# Replacements in an antibody Fv against phosphoribosylglycinamide formyltransferase

The target was phosphoribosylglycinamide formyltransferase from *Clostridium estertheticum*.

Target sequence (residues unprefixed below): MPIKEAVKIVMFKCDVSLTQLVHLLNEKYDCQDTIQNLEKKINKGTLKYREAEEIAEVLGYEIQWVKNRRLMC

Starting Fv (heavy chain H:, light chain L:, each numbered sequentially): VH: EVQLVESGGGLVQPGGSLRLSCAASGFTDDRALVHWVRQAPGKGLEWVASIKPSRGTTSYADSVKGRFTISADTSKNTAYLQMNSLRAEDTAVYYCARDGYRYGGGRGYIFAMPYWGQGTLVTVSS VL: DIQMTQSPSSLSASVGDRVTITCRASQSVSFHLAWYQQKPGKAPKLLIYSSSSLLSGVPSRFSGSRSGTDFTLTISSLQPEDFATYYCQQNFLSPYTFGQGTKVEIK

Structure prediction before any mutation:
Amino acid sequence: MPIKEAVKIVMFKCDVSLTQLVHLLNEKYDCQDTIQNLEKKINKGTLKYREAEEIAEVLGYEIQWVKNRRLMC
Amino acid sequence: EVQLVESGGGLVQPGGSLRLSCAASGFTDDRALVHWVRQAPGKGLEWVASIKPSRGTTSYADSVKGRFTISADTSKNTAYLQMNSLRAEDTAVYYCARDGYRYGGGRGYIFAMPYWGQGTLVTVSS
Amino acid sequence: DIQMTQSPSSLSASVGDRVTITCRASQSVSFHLAWYQQKPGKAPKLLIYSSSSLLSGVPSRFSGSRSGTDFTLTISSLQPEDFATYYCQQNFLSPYTFGQGTKVEIK
Repeated sequence: MPIKEAVKIVMFKCDVSLTQLVHLLNEKYDCQDTIQNLEKKINKGTLKYREAEEIAEVLGYEIQWVKNRRLMC
Repeated sequence: EVQLVESGGGLVQPGGSLRLSCAASGFTDDRALVHWVRQAPGKGLEWVASIKPSRGTTSYADSVKGRFTISADTSKNTAYLQMNSLRAEDTAVYYCARDGYRYGGGRGYIFAMPYWGQGTLVTVSS
Repeated sequence: DIQMTQSPSSLSASVGDRVTITCRASQSVSFHLAWYQQKPGKAPKLLIYSSSSLLSGVPSRFSGSRSGTDFTLTISSLQPEDFATYYCQQNFLSPYTFGQGTKVEIK
């Protein structure tokens, strides 16, 4: 799933607006985003992995790497 | 094993000033919020102010805006509350509290205050 | 500001009783709700964060739940050490407001 769609679905499920998300991230983590800048990063898929993890955590989610069971690693 | 120790409380006249300190020991993360929470005698808990030490960004309760200033010195692992223009209704025990992490090292942010000091009493009286 | 309204303001209970305390937010706080225990002369102690997550070291008789803006703290079997005042707090938007508290007393 693209990060844009994943973030929007999770925000909807958690009843968290973009404005509230920016506030939560700026209060709880080491960032200082504007609403406009965060929206651009989400829409263009230019979030850093750390940023995606922080968004997930503050919304009650965890990003996981799941092993493909067909592949021998 | 984070420990917080408040100091600087005392008796002060209305209109006076005090500076409270919150010294932390043990592992702390400068990205985690530090809070001041007060409790007037026989009353409930009231959040006063927060600071993110890594960024210096602050927030305040309306009851103290313009009179109180929260600050942090990361090199001393200490937060401060400068209280000016004190009023009788500011009489309270002032607690320092801090957000934390489940695993340490900036992982698993706890959206609450797991660490509290013992409190320091501020009395504003003529 | 988001107001947190606790009920009841106080209750009397016996050891072994199931105790339920509720907290209502004046607007959505998502899951960002914590419960604290405070005994006389002591600092508050965190019990539950994120509505239902039990802090490590807190007895499993404590649990939290959420339905919309209504939050519940439950003590499944009250113990002598549980007589205290309990506070909810929203951690969603500053100001990070507390409920007025619920005093749990021995019957």

All structures and outcomes here were predicted by a model rather than measured, and real binding may differ.

## H:F111W

H:F111W likely made the Fv a tighter binder than the starting design. In CDR-H3, H:Phe111 had rested against the target's Lys28, Glu57 and Val58. Tryptophan kept these partners and also reached Tyr29, suggesting that its larger ring covered the patch more fully.

Elsewhere, L:Leu93 picked up Leu24 and the L:Ser94 backbone formed a hydrogen bond to Glu27, while H:Tyr109 stopped packing against Lys28 and L:His32 against Val58. This mutant became the incumbent, the design on which further replacements were made.

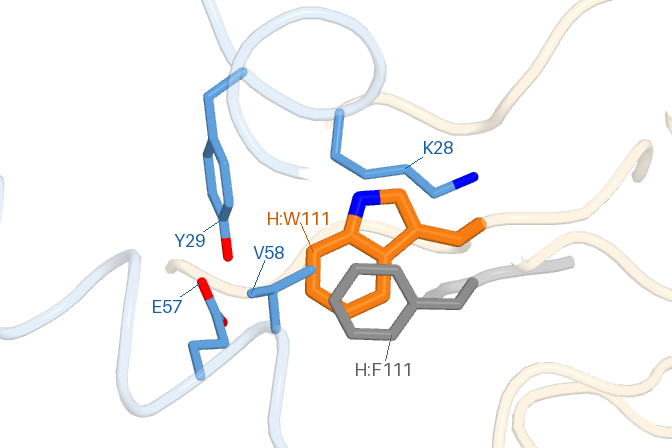
H:F111W beside target Lys28, Tyr29, Glu57 and Val58, with the old side chain gray, the new one orange and target residues blue. Here and below, any dashes link polar atoms that lie close in one sampled model; the text counts only contacts that most of the models share.

## H:T57V/L:F31H

In predicted binding, H:T57V/L:F31H was a step backward from the incumbent. In CDR-L1, L:Phe31 had spanned Val58, Leu59 and Gly60, whereas the smaller, more polar histidine met only Leu59. In CDR-H2, H:Thr57 had grazed Gln32, and valine only brushed Asn26 and Glu27. The L:Ser94 backbone bond to Glu27 also disappeared. Reduced coverage of a hydrophobic patch was a plausible cause, though the replacements were not separated. Neither was kept.

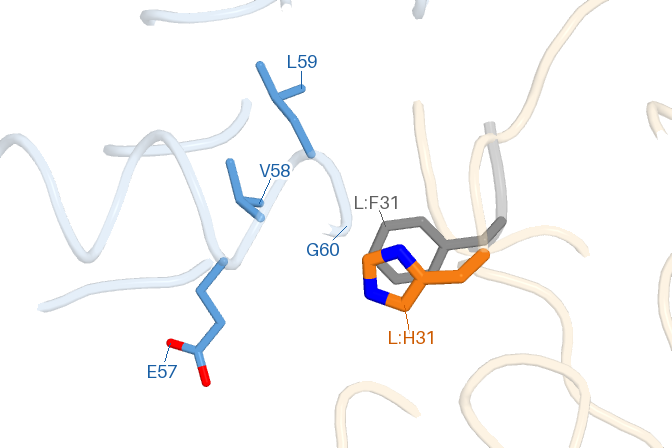
L:F31H with target Glu57, Val58, Leu59 and Gly60.

## H:K52L/L:H32Y

Next came H:K52L/L:H32Y, which was predicted to hurt binding. From CDR-H2, H:Lys52 had donated hydrogen bonds to the backbone of Asn26, Glu27 and Tyr29. Leucine, with no side-chain donor, merely lay against Tyr29. H:Arg31 also lost Asp30, and H:Arg55 lost both Cys31 and its bond to the Asp30 backbone.

In CDR-L1, L:Tyr32 preserved the histidine's bond to the Val58 backbone and added contact with Leu24, while L:Ser28 bonded to Asp15 and L:Ser30 to the Cys14 backbone. These gains apparently failed to offset the heavy-chain losses, although neither replacement could be blamed alone. Both were dropped.

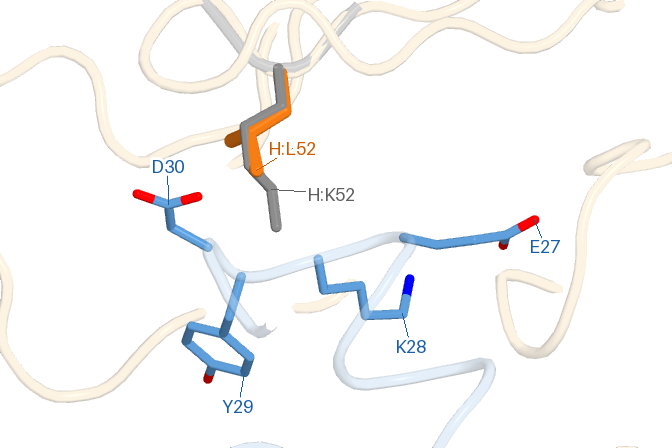
H:K52L with target Glu27, Lys28, Tyr29 and Asp30, the old binder superimposed on the new pose.

## H:R31N

H:R31N was expected to make the Fv a far looser binder than the incumbent. In CDR-H1, H:Arg31 had lain against Asp30. With asparagine, the model could not place the Fv reliably, so no new contacts could be read. A long, positive side chain may have suited this acidic loop residue better than a short, neutral one. Arginine stayed.

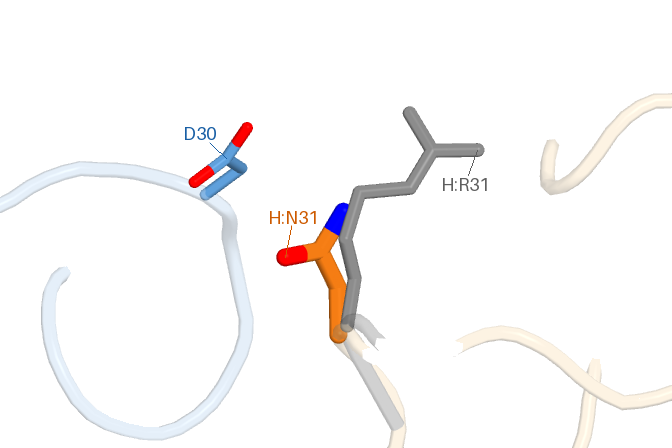
H:R31N with target Asp30.

## H:Y109R

For modelled binding, H:Y109R was neither a gain nor a loss. In the incumbent, this CDR-H3 tyrosine leaned on Tyr29. Arginine instead bonded to the Lys28 backbone and lay against Glu57, while H:Lys52 gained packing with Tyr29. The exchange seemed roughly even, and the replacement was not carried forward.

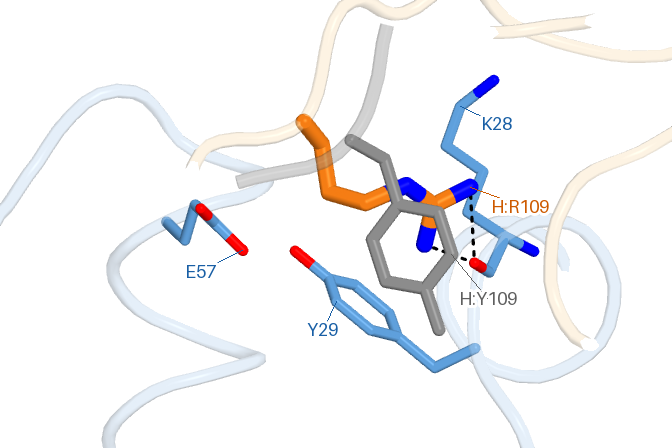
H:Y109R with target Lys28, Tyr29 and Glu57.

## H:Y101G

The next mutant, H:Y101G, left predicted binding about the same. Neither tyrosine nor glycine at this CDR-H3 position made lasting contact with the target, which probably explained why the ring was dispensable. H:Tyr109 gained a bond to the Lys28 backbone, and H:Trp111 lost Tyr29. The incumbent stood.

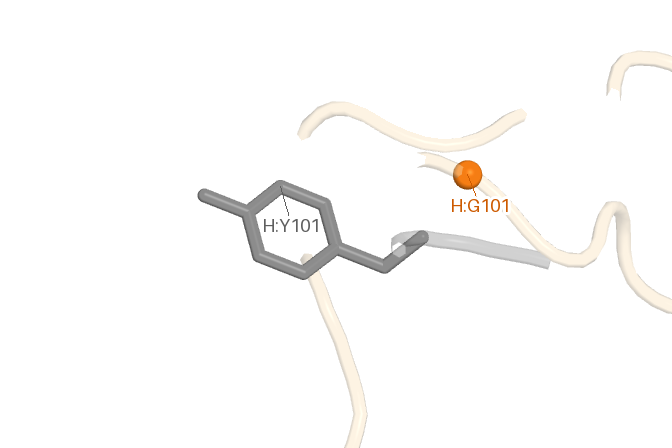
H:Y101G, with no target residue near enough to be drawn.

## L:F92Y

L:F92Y likely loosened binding relative to the incumbent. In CDR-L3, L:Phe92 had touched Val16 and Leu24, and tyrosine retained only Leu24. The added hydroxyl may have been poorly accommodated beside these aliphatic side chains, which could offer it no hydrogen bond. The mutant was set aside.

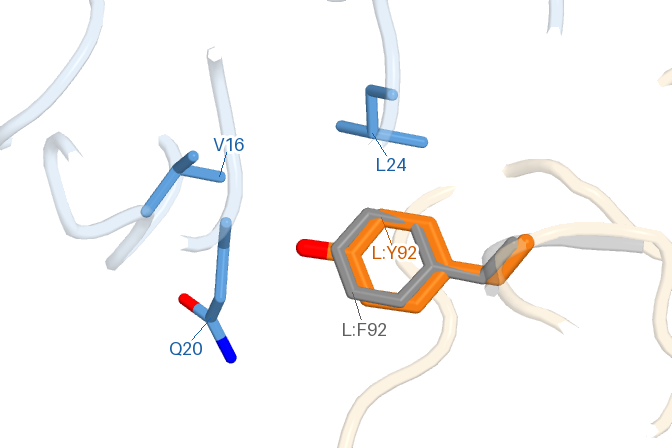
L:F92Y with target Val16, Gln20 and Leu24.

## L:F92T

In computed binding, L:F92T was a large step backward from the incumbent. Where phenylalanine had covered Val16 and Leu24, threonine gave no trustworthy arrangement of the complex. Its short, polar side chain presumably could not stand in for the ring. Together with the tyrosine result, this suggested a need for both bulk and a nonpolar surface. L:Phe92 was retained.

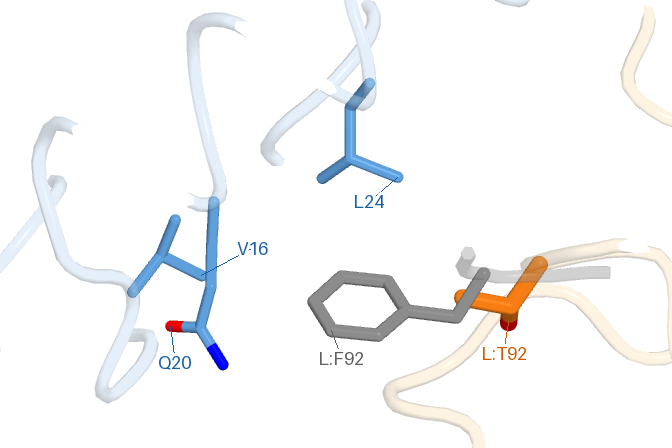
L:F92T with target Val16, Gln20 and Leu24.

## L:L93R

Then came L:L93R, which was predicted to weaken binding. In CDR-L3, L:Leu93 had nestled against Gln20, His23 and Leu24 on a target helix. Arginine gave these up and only skimmed Glu27. H:Ser54 gained a hydrogen bond to Asp30, but the bonds from H:Arg55 to the Asp30 backbone and from the L:Ser94 backbone to Glu27 were lost. A long, charged side chain seemed a poor match for this helical surface, and leucine stayed.

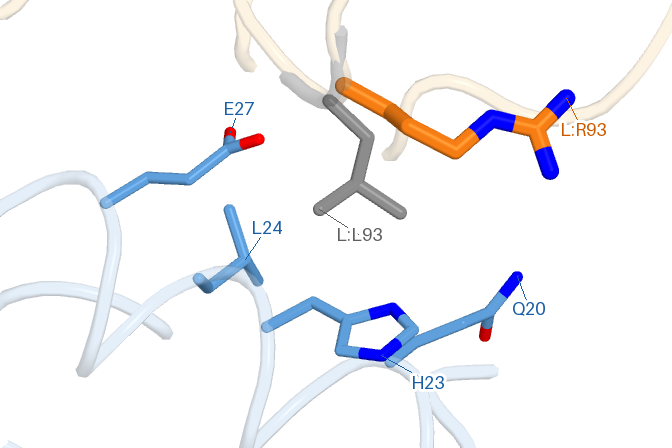
L:L93R with target Gln20, His23, Leu24 and Glu27.

## H:S54G/L:L93M

H:S54G/L:L93M likely made the Fv a much looser binder than the incumbent. In CDR-H2, H:Ser54 had made marginal contact with Asp30, and glycine made none that persisted. L:Met93 held His23 but not Gln20 or Leu24, and the L:Ser94 backbone bond to Glu27 vanished. Methionine may have fitted the helix less snugly, and glycine may have made its loop more mobile, but their contributions could not be separated. Both were discarded.

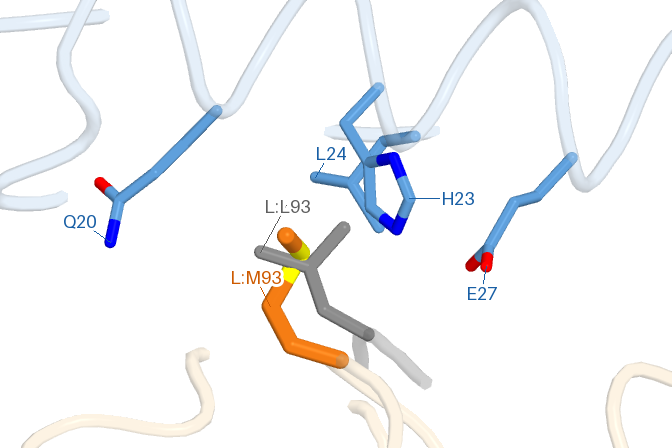
L:L93M with target Gln20, His23, Leu24 and Glu27.

## L:F31T

In predicted binding, L:F31T fell behind the incumbent. Phenylalanine had covered Val58, Leu59 and Gly60, while threonine found no stable partner. Across the interface, H:Lys52 lost its bonds to the Asn26 and Tyr29 backbone, and H:Arg55 its bond to the Asp30 backbone. As the histidine-containing mutant had hinted, this helix end appeared to favor a broad hydrophobic ring, which may also have steadied the whole pose. L:Phe31 remained.

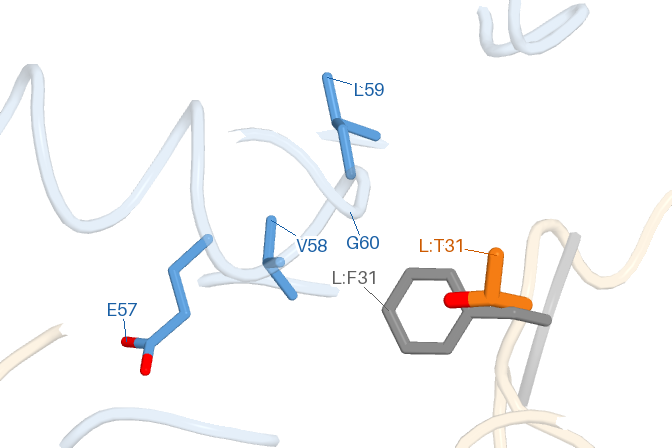
L:F31T with target Glu57, Val58, Leu59 and Gly60.

## L:L93V

L:L93V followed, and it was predicted to hurt binding badly. Valine kept His23 but lost the leucine's contacts with Gln20 and Leu24, while H:Ser54 gained a bond to Asp30. Hydrophobicity alone seemed insufficient here: valine, shorter and branched closer to the backbone, probably lacked the reach. The incumbent was unchanged.

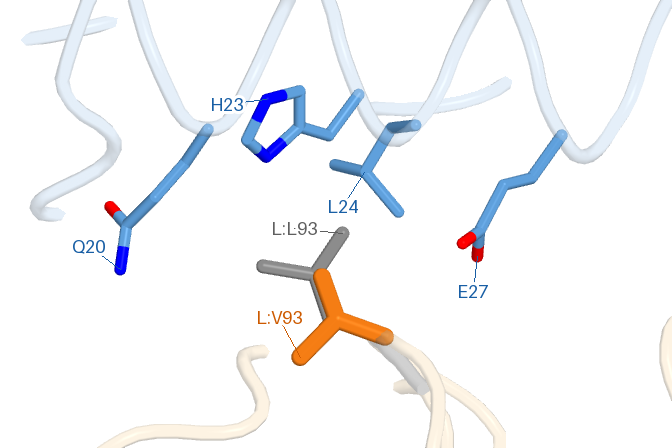
L:L93V with target Gln20, His23, Leu24 and Glu27.

## H:R55L

H:R55L likely made the Fv a tighter binder than the incumbent. In CDR-H2, H:Arg55 had formed a salt bridge with Asp30, bonded to its backbone and touched Cys31 and Gln32. Leucine surrendered the polar interactions but lay along Asp30, Cys31 and Gln32. H:Ser54 now bonded to Asp30, and H:Thr57 settled against Gln32.

Surface salt bridges often yield little once desolvation and lost flexibility are paid for, so compact packing may have served better. This mutant became the incumbent, carrying H:R55L/H:F111W.

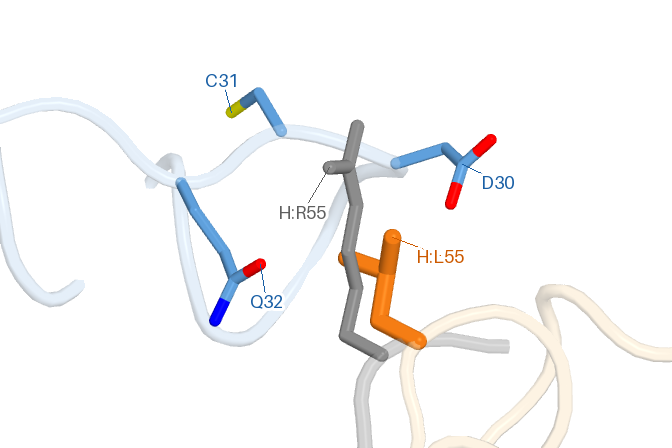
H:R55L with target Asp30, Cys31 and Gln32.

## H:I110L/L:S30L

In modelled binding, H:I110L/L:S30L was an improvement over the incumbent. In CDR-H3, neither H:Ile110 nor its replacement consistently touched the target. L:Ser30 in CDR-L1 had also lacked a steady partner, but leucine there reached Cys14 and Leu59. L:His32 gained contact with Lys28, and L:Phe92 lost Val16, so that contact was apparently not essential.

Extending the hydrophobic patch beside L:Phe31 was the more obvious explanation, although an indirect effect of H:I110L could not be excluded. Both replacements entered the incumbent.

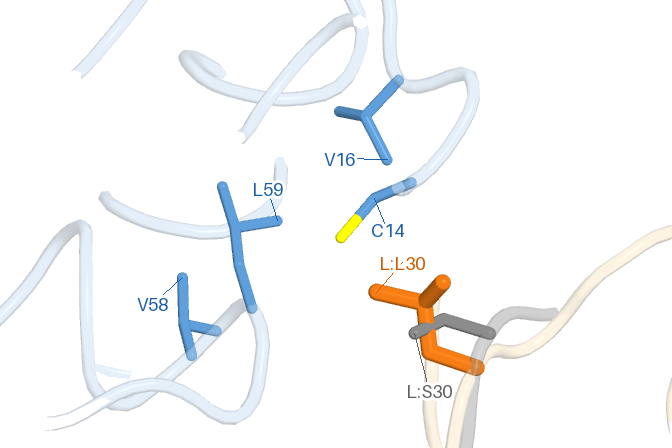
L:S30L with target Cys14, Val16, Val58 and Leu59.

## L:L93Y

As for L:L93Y, it was predicted to hurt binding. Tyrosine met Gln20, His23 and Leu24 just as leucine had, so the contacts did not explain the loss. The replacement was not kept.

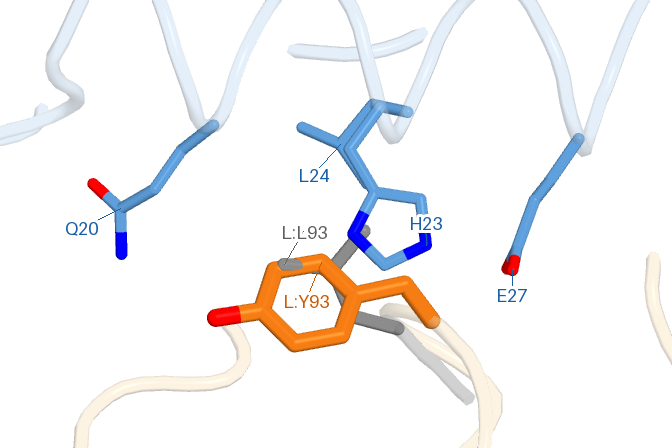
L:L93Y with target Gln20, His23, Leu24 and Glu27.

## H:R55L/H:I110L/H:F111W/L:S30L

The best design overall carried H:R55L/H:I110L/H:F111W/L:S30L. It was predicted to bind far better than the starting Fv, and its interface was modelled with confidence.

Final Fv: VH: EVQLVESGGGLVQPGGSLRLSCAASGFTDDRALVHWVRQAPGKGLEWVASIKPSLGTTSYADSVKGRFTISADTSKNTAYLQMNSLRAEDTAVYYCARDGYRYGGGRGYLWAMPYWGQGTLVTVSS VL: DIQMTQSPSSLSASVGDRVTITCRASQSVLFHLAWYQQKPGKAPKLLIYSSSSLLSGVPSRFSGSRSGTDFTLTISSLQPEDFATYYCQQNFLSPYTFGQGTKVEIK

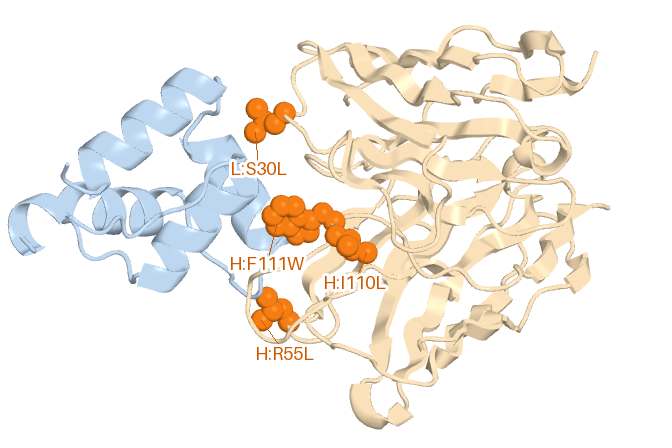
The whole final complex, with the target pale blue, the binder pale orange and side chains that differ from the start as orange spheres.

## What the predictions favored for this target

On the light chain, the predictions favored nonpolar side chains of particular shapes. L:Leu93 suited the helix at Gln20, His23 and Leu24, with L:Phe92 alongside on Leu24. L:Phe31 covered Val58 to Gly60, and L:Leu30, tested only together with H:Leu110, extended that patch to Cys14.

On the heavy chain, they favored a large aromatic, H:Trp111, spanning Lys28, Tyr29, Glu57 and Val58, and a compact hydrophobe, H:Leu55, along Asp30 to Gln32. H:Arg31 stayed beside Asp30, and H:Lys52 supplied hydrogen bonds to the backbone of Asn26, Glu27 and Tyr29. H:Tyr101 and H:Tyr109 each tolerated the replacement tried.

Other polar contacts completed the final model, although their individual worth was not isolated. H:Ser54 bonded to Asp30, L:His32 to the Val58 backbone, L:Ser94 and L:Tyr96 to Glu27, and the L:Asn91 and L:Phe92 backbones to Lys28. H:Arg107 formed a salt bridge with Glu53.

The predictions argued against smaller or more polar residues in place of L:Phe31 and L:Phe92, against asparagine for H:Arg31, and against arginine, valine or tyrosine for L:Leu93. Methionine for L:Leu93 and leucine for H:Lys52 also looked unfavorable, though only in paired mutants. Charge pairing alone was a poor guide, since around the same Asp30 one arginine was worth keeping and another was better replaced by leucine.